The starting design is a 79-residue minibinder made of two helices joined by a short loop, and modelling gives it no well-defined position on its target, a putative polyhydroxyalkanoic acid system protein (PHA_gran_rgn) from Hyphomicrobiales. All structures and binding effects described here are computed, and none has been measured.

Target sequence: MSKPIIIVIPHQLGRAEAGRRLKSGLAGIETTLRDKLPILEQTWTEDHLEFRIRLFGYATGGSIDVEDDAVRLLVQLPWPLAVLASKATALIQKQGRTMLEKK

Starting binder sequence: NEKEKEEEKEVIEEAIKVVEKQLEKQIKIAKEVMKKNKGSPDAPLMAAIVLVKGIIKAIATGIAIILKKLEEIRKKYNQ

A model of the two together, with the target as the first chain:
Amino acid sequence: MSKPIIIVIPHQLGRAEAGRRLKSGLAGIETTLRDKLPILEQTWTEDHLEFRIRLFGYATGGSIDVEDDAVRLLVQLPWPLAVLASKATALIQKQGRTMLEKK
Amino acid sequence: NEKEKEEEKEVIEEAIKVVEKQLEKQIKIAKEVMKKNKGSPDAPLMAAIVLVKGIIKAIATGIAIILKKLEEIRKKYNQ
């Protein structure tokens, strides 16, 4: 069973402002990555983003959920990279906890 | 054949290591974004954007490595 990469990033901006900033920050990603990611689709539904990546005949995707105090990112890894999901999630959560702490 | 299968396994293992290093690199970049924007309420979201872009880039790199090198192996053993 393949596990996705799951990342939780805390914030204190509130859902509406966090959603606006994520939408703005990711708006140009299709254009910026077009030469490397010829097909990248994004669909926003209020506080939920779905994205899909088609690359060299492979397809994968993920989602972003925006909450009042956190952003929840989920990314599916295509085979054979799926074996990295548990390790990548653990590494990102360990480093992300340190990275996301406020002083 | 067994030789071909072993080479394919090595390519997959190499690609996994490359993607792992790319993920570590992108996490460090996101950490620096947090550090440079310390005190800003935007810093967590700026880091999140960097991480999303970095993860997508790492996936693309890994897939490209696997497809290119596996095709080279197939040509080697079919020619």

The first variant carries I55L in the binder's second helix, where the isoleucine has no assignable contacts. The predicted effect is negative. The binder's placement remains uncertain, so no structural reason can be given.

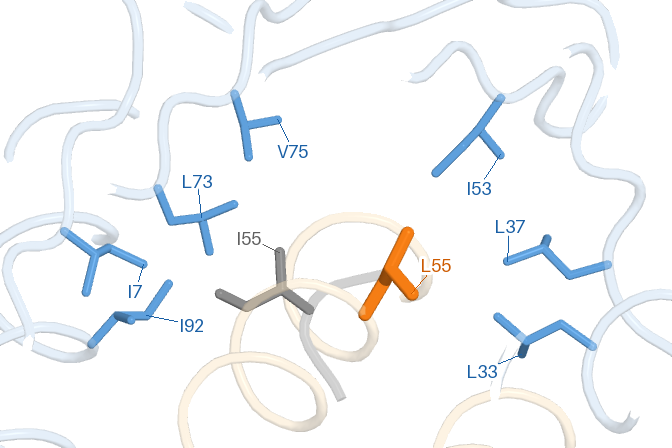
I55L near target I7, L73 and V75, with the old side chain gray, the new one orange and target residues blue. In every panel, a dashed line is a polar contact in that particular model; the description keeps to bonds found in a majority of the models.

I49T puts a smaller, polar residue in the same helix, again where no partners are known. It is predicted to weaken binding, and the binder still has no reliable position.

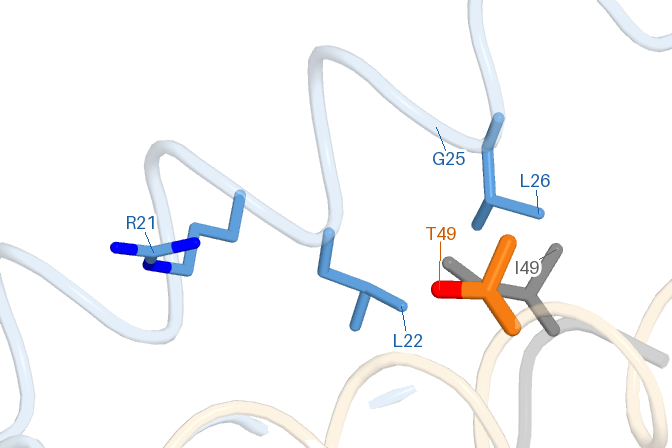
I49T with target R21, L22, G25 and L26.

K53A removes a long, charged side chain from the second helix, also without defined contacts. The modelled interface deteriorates, and the placement is too uncertain to show why.

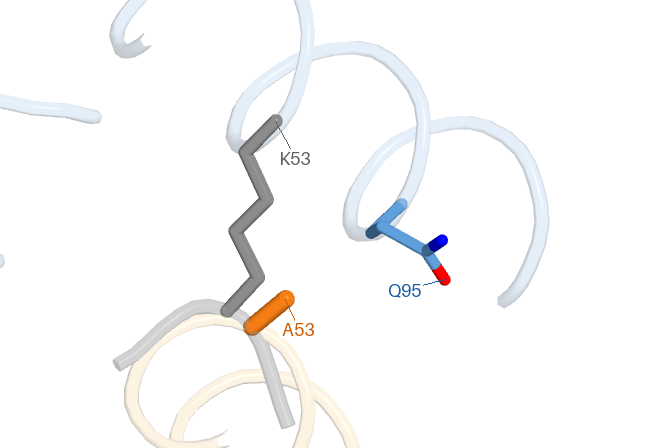
K53A near target Q95, with the old binder laid onto the new pose.

L67N exchanges a leucine late in the second helix, likewise without known partners, for a short amide. The predicted effect is strongly positive. The binder now adopts a definite position, with N67 against target F56. That contact hardly explains so large a gain, though removing a hydrophobic side chain may disfavor competing arrangements. This variant becomes the best design so far.

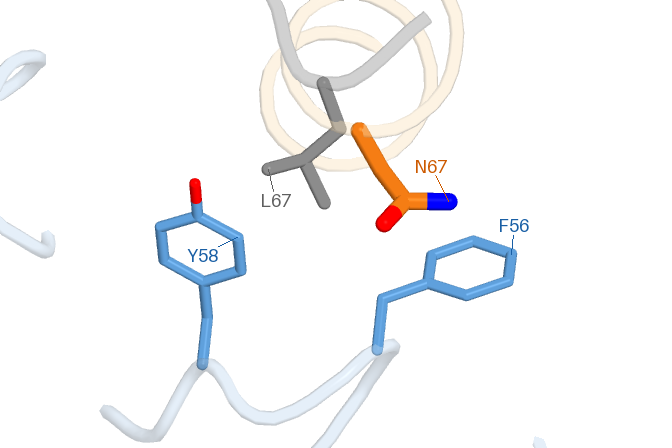
L67N with target F56 and Y58.

A48R replaces a second-helix alanine that rests on target I9. It is predicted to weaken binding greatly. The binder loses its defined position, probably because a long, charged side chain cannot fit where a methyl group meets the target's strand.

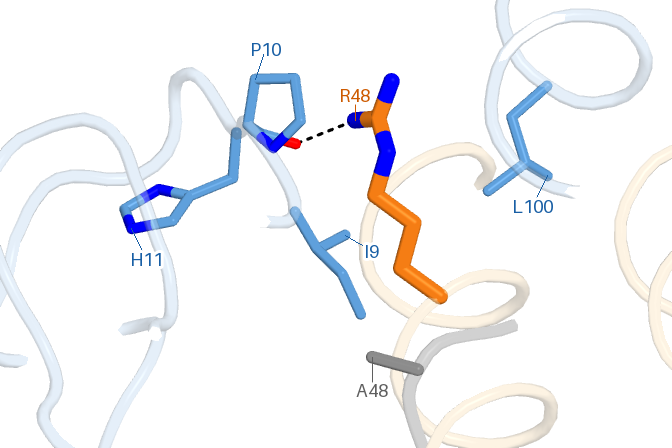
A48R with target I9, P10, H11 and L100.

I16K/N67E alters both binder helices: I16 lies on target V83 and L84, and N67 on target F56. The modelled interface deteriorates sharply, leaving no dependable placement. Lysine may suit the hydrophobic patch poorly, but its effect cannot be separated from the glutamate's.

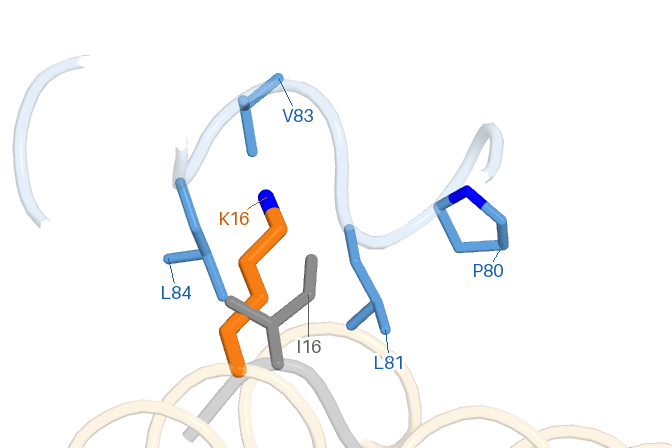
I16K with target P80, L81, V83 and L84.

L45Y changes a leucine early in the second helix that nestles among target H11, L13, A18, L22 and V71. The predicted effect is strongly negative, and the binder's position becomes uncertain. This mostly nonpolar pocket seems too tight for a ring bearing a hydroxyl.

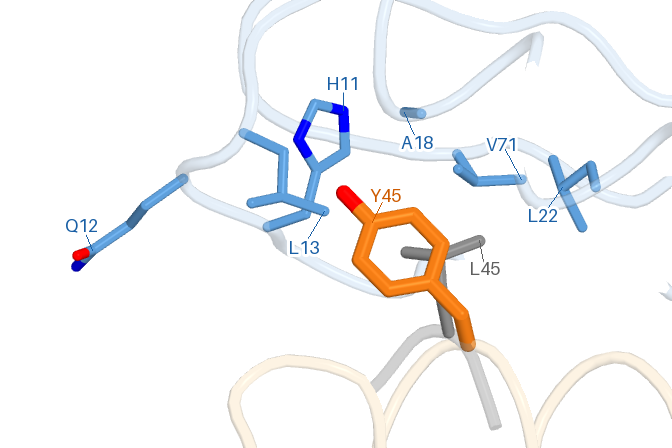
L45Y with target H11, L13, A18, L22 and V71.

G62D adds an acidic side chain to the second helix, where glycine only grazes target L81. Binding is predicted to weaken greatly, and no clear placement survives. Crowding or a charge pressed against leucine could be responsible.

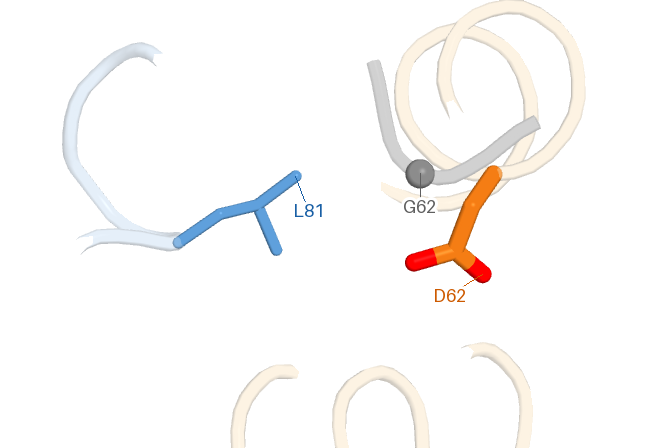
G62D with target L81.

G62E tries a longer acid at the same glycine beside target L81. The modelled interface deteriorates severely, again without a settled position. Extra reach does not help, suggesting that the site lacks room, rejects negative charge, or both.

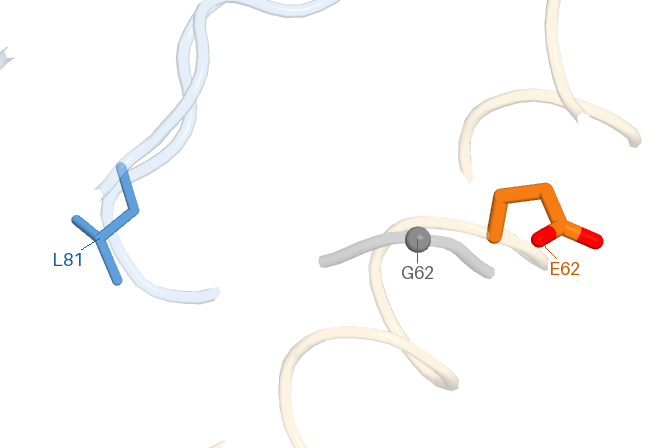
G62E with target L81.

E20D shortens a first-helix glutamate that contacts target L84 and forms a salt bridge with target K87. The predicted effect is neutral. Aspartate keeps both partners and the salt bridge, so either acid appears to serve. The best design so far retains E20.

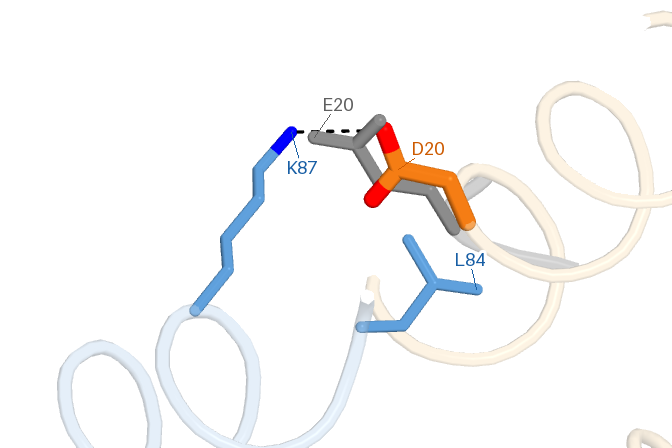
E20D with target L84 and K87.

K31V replaces a lysine late in the first helix that leans on target M99. It is predicted to strengthen binding. The valine only brushes target Q95, G96, T98 and M99, but binder E24 gains a hydrogen bond to target Q95 and binder A30 reaches target M99. A compact side chain may let the helix settle more favorably. K31V joins L67N in the best design so far.

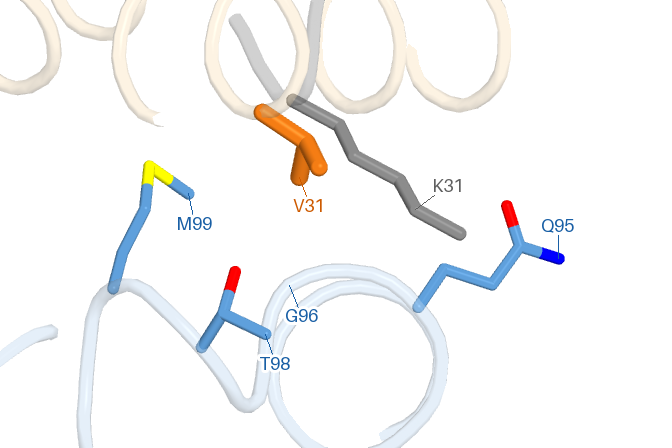
K31V with target Q95, G96, T98 and M99.

I66K/N67F changes neighboring binder residues, with I66 on target P80 and L81 and N67 on target F56. The modelled interface deteriorates. K66 keeps target P80 and hydrogen-bonds to target Y58 but leaves target L81, while F67 still meets target F56. Lost hydrophobic contact at 66 or renewed hydrophobic bulk at 67 could be the cause.

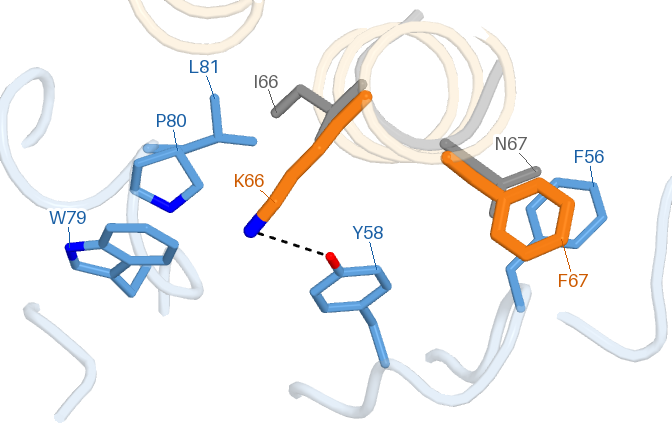
I66K/N67F with target F56, Y58, P80 and L81.

N67D turns the amide beside target F56 into an acid of similar size. Predicted binding is essentially unchanged. Aspartate keeps the contact, suggesting that a short polar side chain matters more here than its charge. N67 is retained.

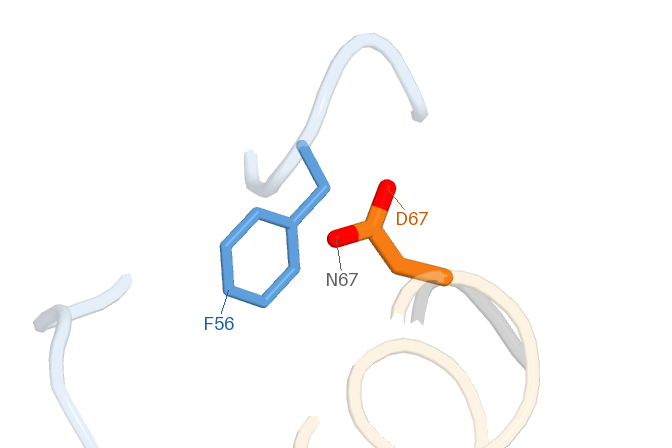
N67D with target F56.

I27M substitutes a flexible, unbranched side chain for a first-helix isoleucine touching target L91, I92 and Q95. The predicted effect is negative. Methionine loses target L91, and the contacts of binder E24 with target Q95 and binder A30 with target M99 disappear. Isoleucine's shape probably helps seat this stretch of helix.

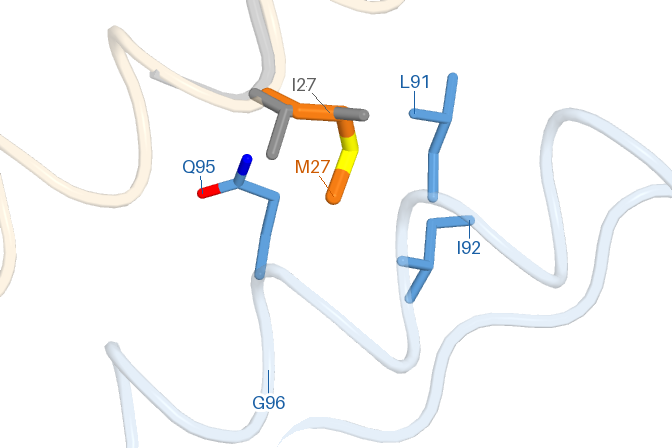
I27M with target L91, I92, Q95 and G96.

I49T/V52Y alters adjacent turns of the second helix, where I49 touches target L22 and G25, and V52 touches target I64 and L73. The modelled interface improves. T49 lies against target G25 and L26, while Y52 reaches target L26, I29, L49, F51 and I64 and hydrogen-bonds to target Q42. The ring plausibly fills a hydrophobic cavity with a polar partner for its hydroxyl, and threonine may make room. Neither mutation can take sole credit, because V52Y is untested alone and the earlier I49T variant had no defined placement. Both enter the best design so far.

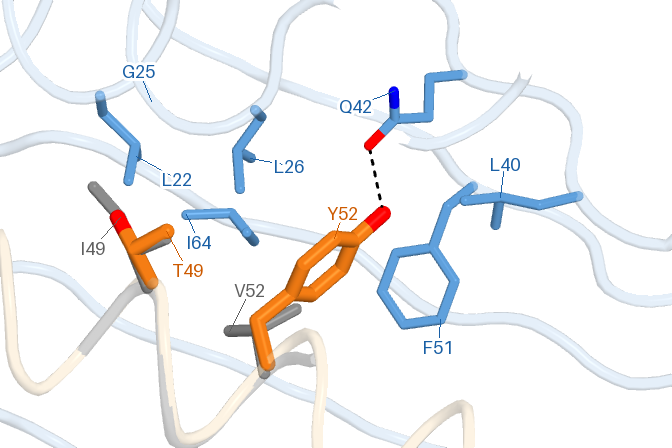
I49T/V52Y with target L22, G25, L26, Q42, F51 and I64.

V31K restores lysine where the binder's valine now contacts target G96 and M99. It is predicted to weaken binding. Lysine keeps target M99 and hydrogen-bonds to target T98, but binder E24 loses its bond to target Q95 and binder I27 leaves target L91. As with the forward mutation, the residue at 31 seems to act through its neighbors.

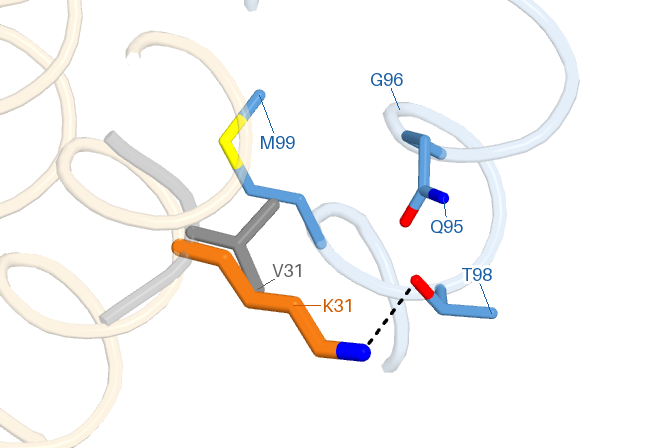
V31K with target Q95, G96, T98 and M99.

I27F places an aromatic ring at the binder position facing target L91, I92 and Q95. The modelled interface deteriorates. Phenylalanine keeps these partners and adds target I7, yet binder E24 parts from target Q95 and binder A30 from target M99. Methionine causes the same losses, so both longer side chains probably displace the helix.

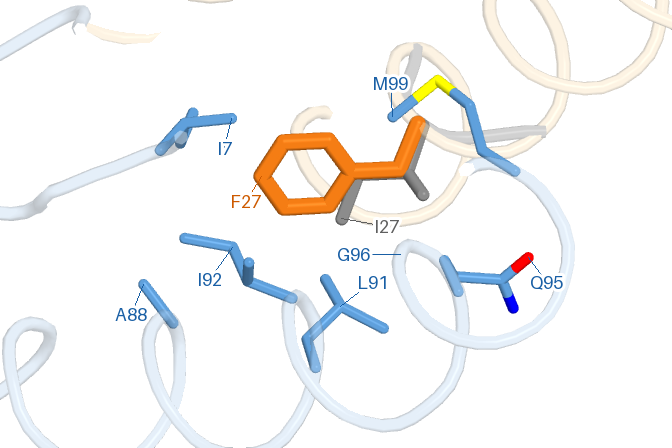
I27F with target I7, L91, I92 and Q95.

I55L is now tried in the best design so far, where the isoleucine rests on target V75. The predicted effect is negligible, in contrast to its cost in the starting design. Leucine makes the same contact, so either isomer appears to fit in this setting. I55 stays.

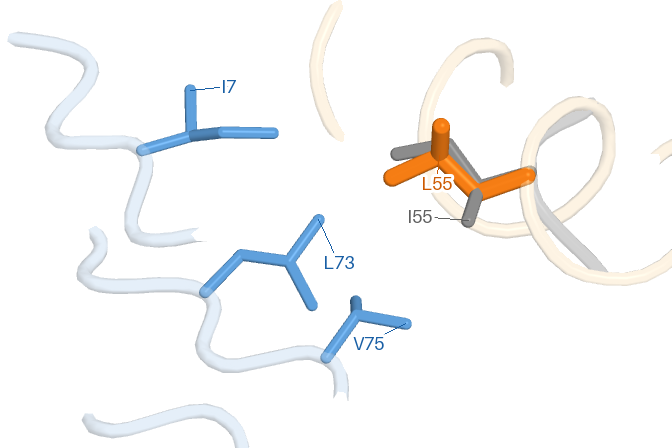
I55L with target I7, L73 and V75.

L45Y/I59V changes two second-helix residues: L45 sits among target H11, L13, A18 and L22, and I59 contacts target I53, L77 and P78. The predicted effect is strongly negative. Y45 leaves the pocket and touches only target R21, V59 keeps only target P78, and binder E24 loses its bond to target Q95. L45Y is very costly alone and may account for much of this, leaving the contribution of I59V unresolved.

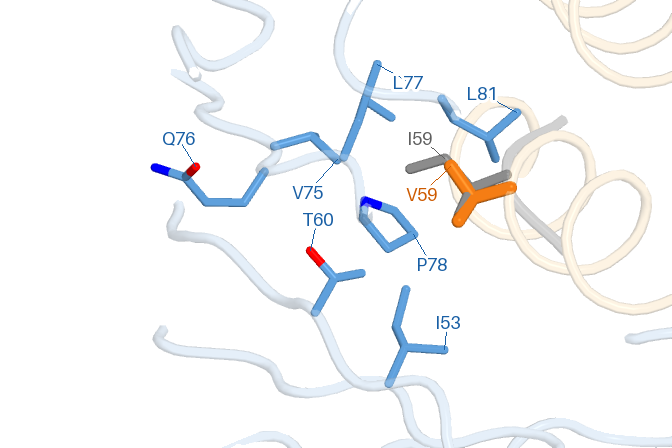
I59V with target I53, L77, P78 and L81.

The best design overall carries K31V/I49T/V52Y/L67N. It has a well-defined modelled interface and is predicted to bind far more strongly than the starting design.

Final binder sequence: NEKEKEEEKEVIEEAIKVVEKQLEKQIKIAVEVMKKNKGSPDAPLMAATVLYKGIIKAIATGIAIINKKLEEIRKKYNQ

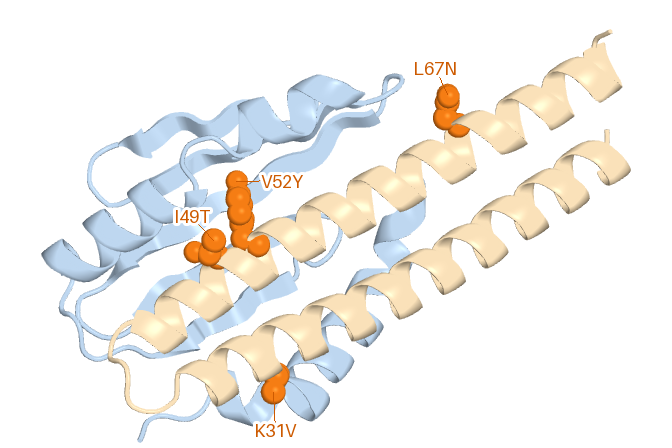
The whole final complex, with the target pale blue, the binder pale orange and the side chains that differ from the start as orange spheres.

For this target, the predictions favor two helices presenting closely fitted hydrophobic side chains, supported by a few polar bonds. On the binder's first helix, I16, V19 and L23 cover the patch around target L84. Position 27 prefers isoleucine against target L91 and I92, and position 31 prefers valine to lysine beside target M99. Either acid at binder position 20 pairs with target K87, and the hydrogen bond from binder E24 to target Q95 is worth preserving, since its loss repeatedly accompanies weaker predicted binding.

On the binder's second helix, the predictions favor leucine at 45 in the pocket around target L13 and L22, and tyrosine at 52, together with threonine at 49, reaching target F51 and Q42. Isoleucine or leucine serves at 55. Binder I56, I59, I63 and I66 extend the hydrophobic face, though their individual roles are not isolated, and binder D42 forms a salt bridge with target R21. Position 67 does best with a short polar residue, asparagine or aspartate, beside target F56. The modelled results argue against bulky or charged replacements for binder A48 and G62, tyrosine at 45, and longer side chains at 27, even when a replacement makes new contacts of its own.